# Side-chain edits to a nanobody directed at copper resistance protein CopB

This site on copper resistance protein CopB, from Alphaproteobacteria, posed a problem of mixed chemistry. Its loops presented aromatic and aliphatic side chains, while the adjoining strands carried several charges. A binder had to cover the nonpolar surface without leaving buried polar groups unpaired.

Target sequence: MESAEVQALYSRAVGVYTDLQVGVRQDVEPYGRTYATVGFESLLPYWFDVEGAAFLSTKGDLLARLEGTYDLRLTNRLILQPRAELNFAAQSTPETRTGSGLSNAELGLRLRYEIRREFAPYIGVSWDRKAGKTADYARARGEDIEATSVVVGIKAFF

Starting nanobody: QVQLVESGGGLVQAGGSLRLSCAASGRGYSIIPTGWFRQAPGKERDIVAAIRNGTDYTYYADSVKGRFTISRDNAKNTVYLQMNSLKPEDTAVYYCNAIVRDYNSGEKYNSWGQGTQVTVSS

All structures and outcomes were computed, and statements about binding describe modelled interfaces that no experiment has checked. Residues are numbered sequentially along each chain, not by an antibody scheme. Each variant was made from, and compared with, the best design up to that point, called the reference. Edits always refer to the nanobody, and CopB residues are marked as the target's.

## 1. I99L

I99L in CDR3 was predicted to diminish binding. Isoleucine had rested against target Y17 and L43, whereas leucine only grazed the latter. Because the residues are isomers, the loss probably reflected shape, with branching near the backbone fitting better. The starting design remained the reference.

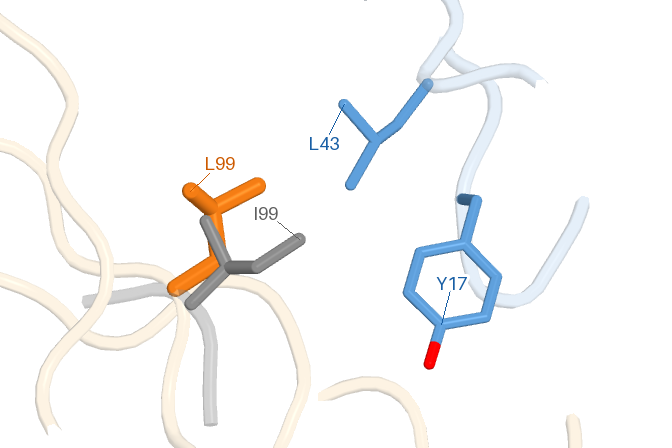
I99L is shown with the old side chain in gray, the new one in orange, and target Y17 and L43 in blue. The close-ups each come from a single predicted structure, whose polar contacts are dashed; a bond that most other predictions lack is treated as absent in the text.

## 2. R52I and S105K

Together, R52I in CDR2 and S105K in CDR3 were predicted to diminish binding greatly. R52 had lain against target A13 and V16, hydrogen-bonded to the backbone of target G15 and formed a salt bridge with target D19. S105 had touched target F157. The variant could not be placed reliably and was dropped. Isoleucine cannot supply arginine's polar bonds, a plausible cause, although neither edit was isolated.

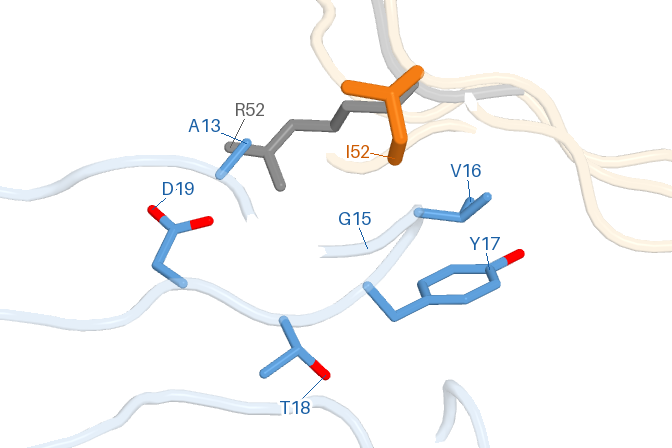
R52I is overlaid on the earlier pose beside target A13, G15, V16 and D19.

## 3. Y57H, S105R and Y109F

Predicted binding was sharply diminished by Y57H, S105R and Y109F, which were discarded. Y57 in CDR2 had covered the target stretch from A13 to V16, while S105 and Y109 in CDR3 had met target F157 and R117, respectively. No dependable pose emerged, so the loss could not be traced to any one edit.

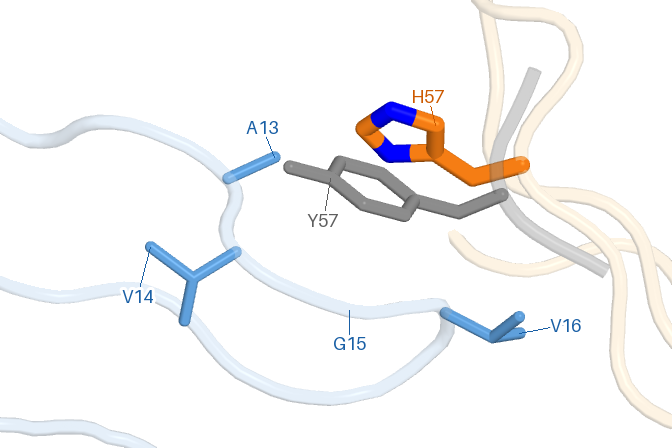
Y57H is superimposed on the earlier pose with target A13, V14, G15 and V16.

## 4. I51K

I51K in CDR2 left predicted binding essentially unchanged. Both side chains only brushed target V16, suggesting that this position contributed little to the interface. Elsewhere, nanobody K108 lost its salt bridge to target D49 without evident cost. The edit was not kept.

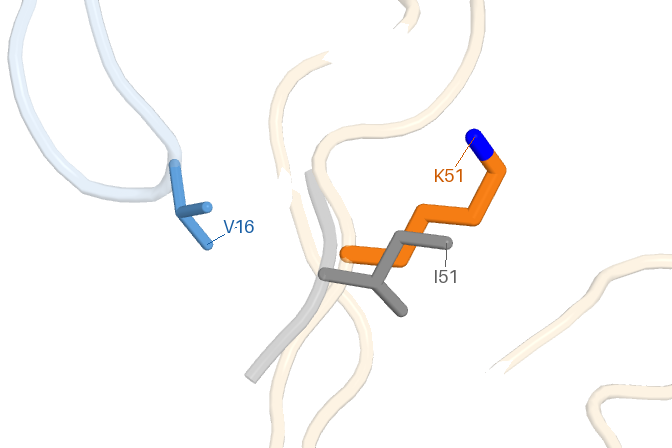
I51K is shown near target V16.

## 5. P33E, N104S and Y109S

The combination of P33E, N104S and Y109S was predicted to diminish binding severely. P33 in CDR1 had sat against target Y17, N104 in CDR3 had contacted target F158 and hydrogen-bonded to its backbone, and Y109 had leaned on target R117. A carboxylate beside an aromatic ring may have been unfavorable, but without a reliable pose this remained conjecture. The reference stood.

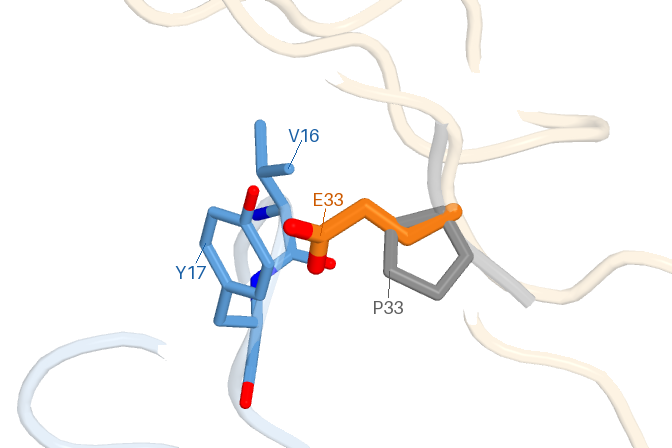
P33E is laid onto the earlier pose next to target V16 and Y17.

## 6. I51P, I99V and S105D

With I51P, I99V and S105D, predicted binding was greatly diminished. The original residues had lain by target V16, target Y17 and L43, and target F157, respectively, but the variant's placement was uncertain. Proline lacks a backbone amide hydrogen and might have disturbed the strand just before nanobody R52, though the other edits could also have contributed. The variant was set aside.

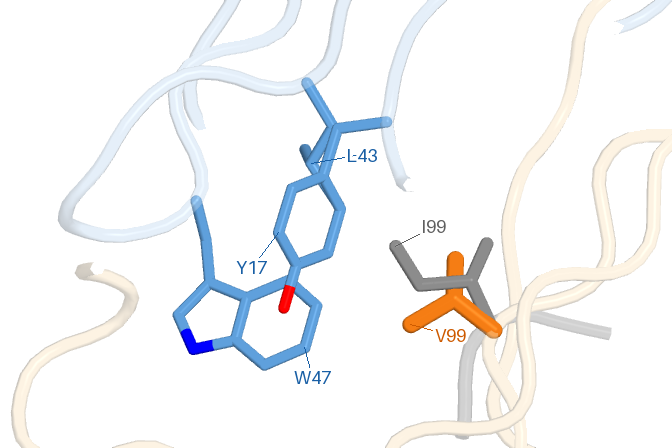
I99V is shown with target Y17, L43 and W47.

## 7. Y57W and N110G

Y57W paired with N110G was predicted to diminish binding by a wide margin. Y57 had spanned target A13 to V16, while N110 in CDR3 had only skimmed target Y46 and R117. The larger indole may have fitted poorly, or glycine may have loosened CDR3. No trustworthy complex was available to distinguish these explanations, and neither edit was retained.

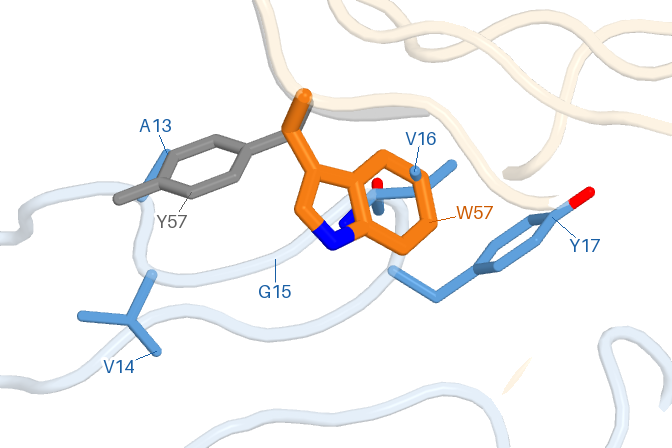
Y57W is overlaid on the earlier pose along target A13 to Y17.

## 8. D102Y

D102Y in CDR3 was predicted to boost binding, and the variant became the reference. Both residues lay against target F157, but an aromatic ring probably suited that nonpolar neighbor better than a carboxylate, which is costly to strip of water. In the nanobody framework, I47 replaced W112 against target Y46, a shift also seen with I99L and thus unlikely to explain the gain.

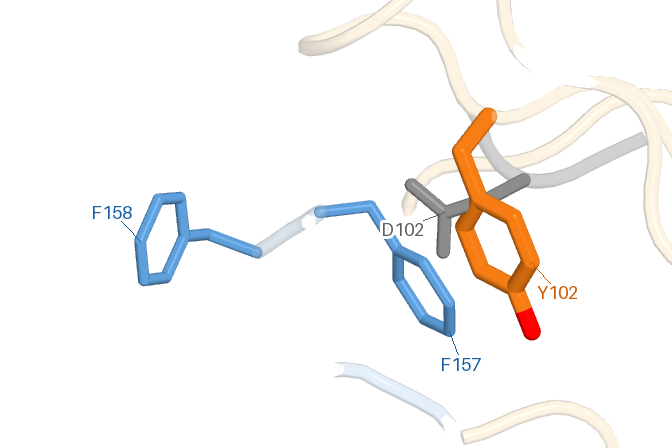
D102Y is shown beside target F157 and F158.

## 9. I99V and N104S

Predicted binding was boosted by I99V with N104S, and both were carried forward. Valine kept isoleucine's contact with target L43 and its branching near the backbone. Serine still touched target F158 and hydrogen-bonded to its backbone, although nanobody positions 104 and 105 no longer pressed against target F157. These contacts did not explain the gain. Both edits had appeared in rejected variants, showing how little a combined result can say about its parts.

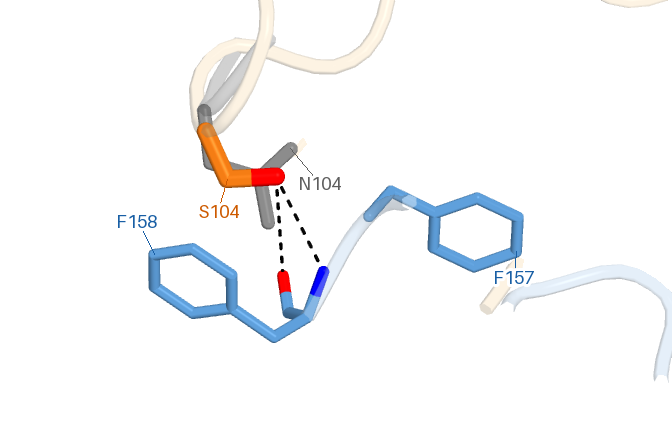
N104S is shown with target F157 and F158.

## 10. Y59F and Y102F

Y59F and Y102F, each removing a hydroxyl, were together predicted to diminish binding and were not adopted. Position 59 in CDR2 still grazed target V16, and position 102 still met target F157. Elsewhere, nanobody Q1 left target F157, nanobody N110 left target W47, and nanobody Y109 exchanged target K155 for target R117. At least one hydroxyl appeared to matter, but the contacts did not show why.

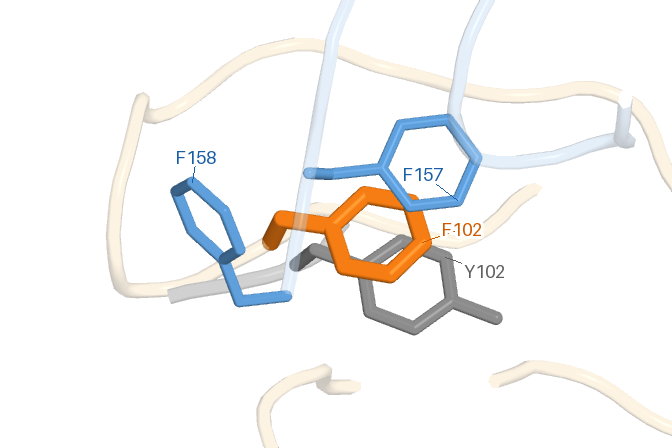
Y102F is shown next to target F157 and F158.

## 11. P33A, N97R and S105N

The variant carrying P33A, N97R and S105N was predicted to boost binding and became the reference. N97, at the base of CDR3, had made no stable contact, whereas arginine hydrogen-bonded to target Y17 and the backbone of target Y46. A33 stayed against target Y17, and N105 preserved the bond that serine had by then formed with the backbone of target A156. A few contacts elsewhere lapsed. Arginine's reach offered a plausible explanation, but its contribution was not isolated.

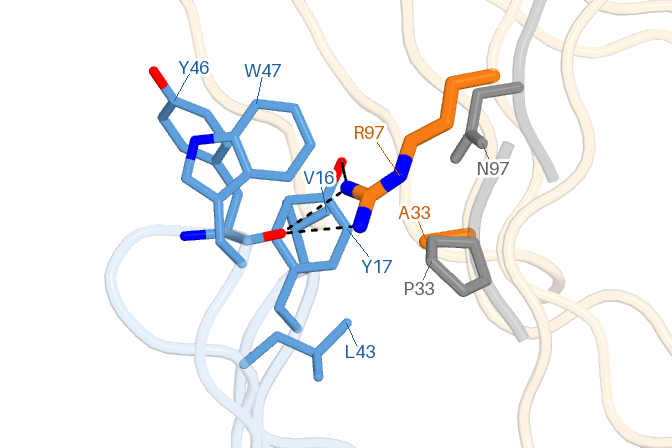
P33A and N97R are shown with target V16, Y17, L43, Y46 and W47.

## 12. N105W

N105W alone was predicted to diminish binding greatly and was rejected. Tryptophan gave up the hydrogen bond to the backbone of target A156 and found no lasting partner. Nanobody S104 also released target F158, and nanobody V99 left target L43. The bulky ring probably displaced CDR3, at a cost that new contacts elsewhere did not repay.

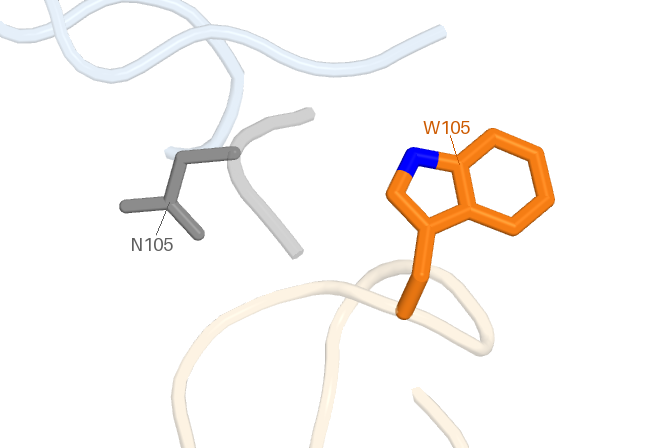
N105W is shown with the old binder laid onto the new pose and no target residue near enough to draw.

## 13. E107W and N110E

Introducing E107W and N110E into CDR3 sharply diminished predicted binding, so the reference stood. Tryptophan lay against target K155, as glutamate had, and E110 settled against target W47 where asparagine had only brushed target R117. Lost contacts therefore did not account for the result. Charge placement might have, since a carboxylate was removed from beside a lysine and another was set against an aromatic ring.

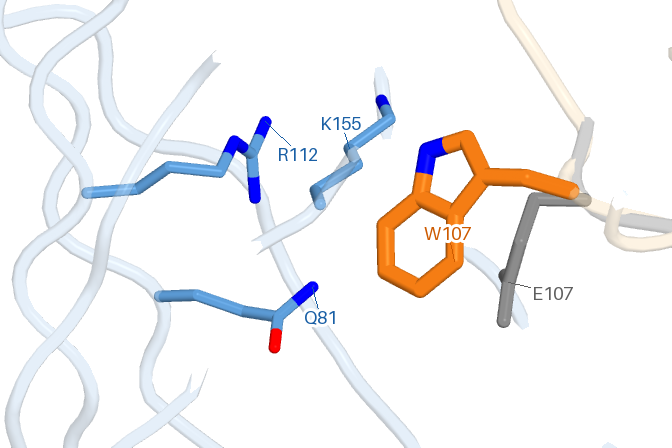
E107W is shown with target Q81, R112 and K155.

## 14. R97Q and R101T

R97Q and R101T in CDR3 were jointly predicted to diminish binding. Glutamine touched target W47 but lacked arginine's hydrogen bonds to target Y17 and the backbone of target Y46. Threonine lost the salt bridge to target E41, and nanobody K108 parted from target D49. The shorter, neutral side chains apparently could not sustain this polar network, and both arginines were kept.

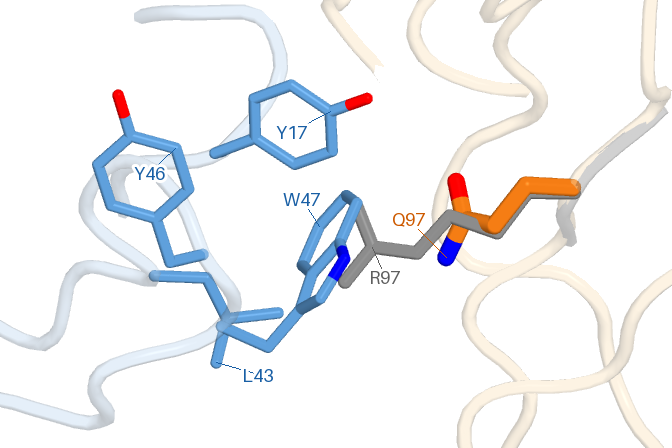
R97Q is shown among target Y17, L43, Y46 and W47.

## 15. T58Y

Predicted binding held about level with T58Y in CDR2. Like threonine, tyrosine made only glancing contact with target V16, so the added ring seemed to find little to cover. The edit was not carried forward.

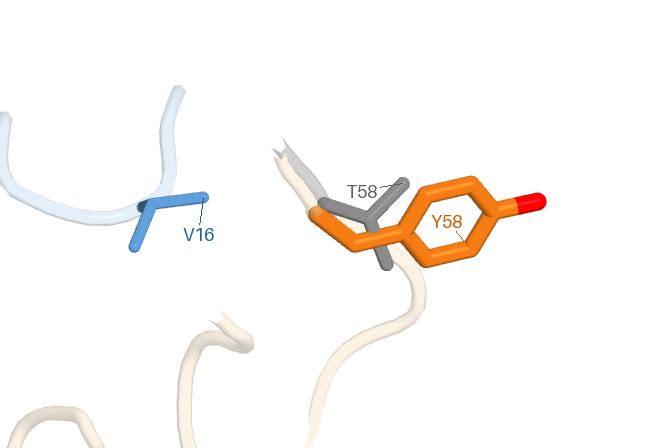
T58Y is shown near target V16.

## 16. A33S

A33S was predicted to leave binding much as it was. Serine stayed against target Y17 and added a hydrogen bond to the backbone of target V16. That bond may merely have offset the cost of taking the hydroxyl out of water. The reference kept alanine.

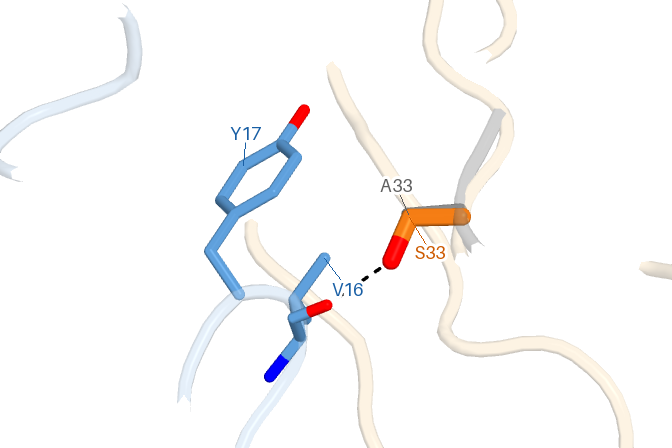
A33S is shown beside target V16 and Y17.

## 17. R52Y and T58Y

Combining R52Y with T58Y was predicted to diminish binding severely. The variant had no reliable pose and was discarded. Because T58Y alone had been neutral, the loss pointed to position 52. Tyrosine could not reproduce the salt bridge to target D19, a limitation shared with the isoleucine tried earlier.

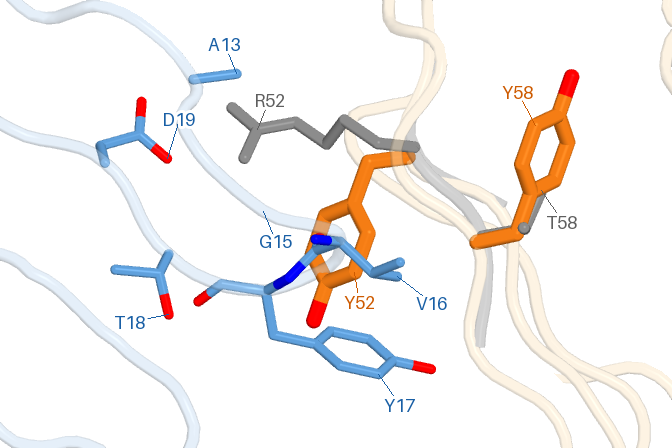
R52Y and T58Y are superimposed on the earlier pose near target A13, G15, V16 and D19.

## 18. T58I, Y102L and K108S

T58I, Y102L and K108S greatly diminished predicted binding and were not kept. I58 remained at the fringe of target V16, and L102 still touched target F157, but S108 lost lysine's salt bridges to target E41 and D49. Some nanobody contacts with target Y46 and W47 also lapsed. Removing the charge was a likely contributor, although losing the ring at position 102 may also have mattered.

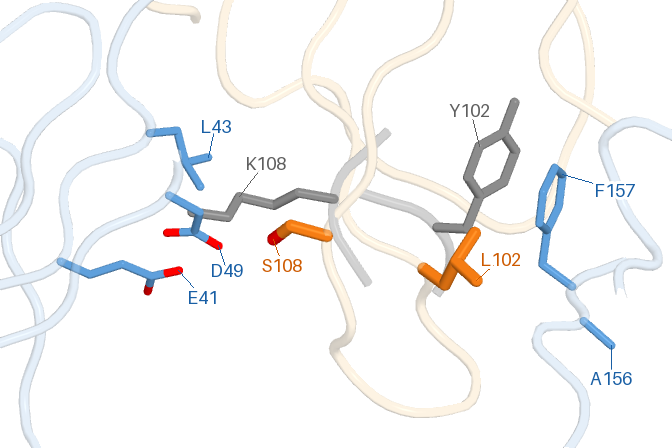
K108S and Y102L are shown with target E41, L43, D49, A156 and F157.

## The final design and what the predictions favored

The best design was variant 11, which carried P33A, N97R, I99V, D102Y, N104S and S105N. Together, these edits were predicted to boost binding greatly over the start, and the interface was modelled with confidence.

Final nanobody: QVQLVESGGGLVQAGGSLRLSCAASGRGYSIIATGWFRQAPGKERDIVAAIRNGTDYTYYADSVKGRFTISRDNAKNTVYLQMNSLKPEDTAVYYCRAVVRYYSNGEKYNSWGQGTQVTVSS

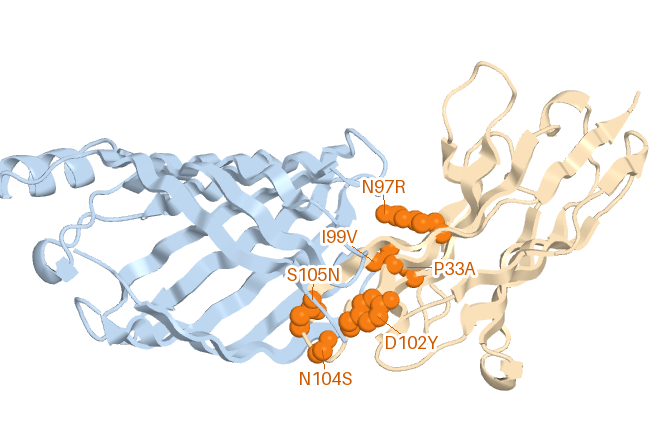
The final complex is shown with the target in pale blue, the nanobody in pale orange, and side chains that differ from the start as orange spheres.

The predictions favored nonpolar contact supported by long, basic side chains. On the nanobody, R52 paired with target D19, R101 with target E41, and K108 with target E41 and D49, while R97 hydrogen-bonded to target Y17 and the backbone of target Y46. The evidence was clearest for R52, since the others changed only alongside edits of unknown individual effect.

Tyrosine was favored at nanobody position 102, against target F157, and less certainly at 57, along target V14 to V16. Compact residues suited the other main positions: alanine or serine at 33 by target Y17, valine at 99 by target L43, and serine at 104 and asparagine at 105 for bonding to the target's C-terminal backbone. Framework residues F37, I47 and W112, which were never edited, covered target Y46 and W47.

Larger side chains at nanobody positions 51 and 58 brought no predicted benefit. The predictions argued directly against leucine at 99 and tryptophan at 105. More tentatively, from combined edits, they argued against a charge at 33 or 105, moving the acid from 107 to 110, and removing any of the basic side chains that reached the target's carboxylates.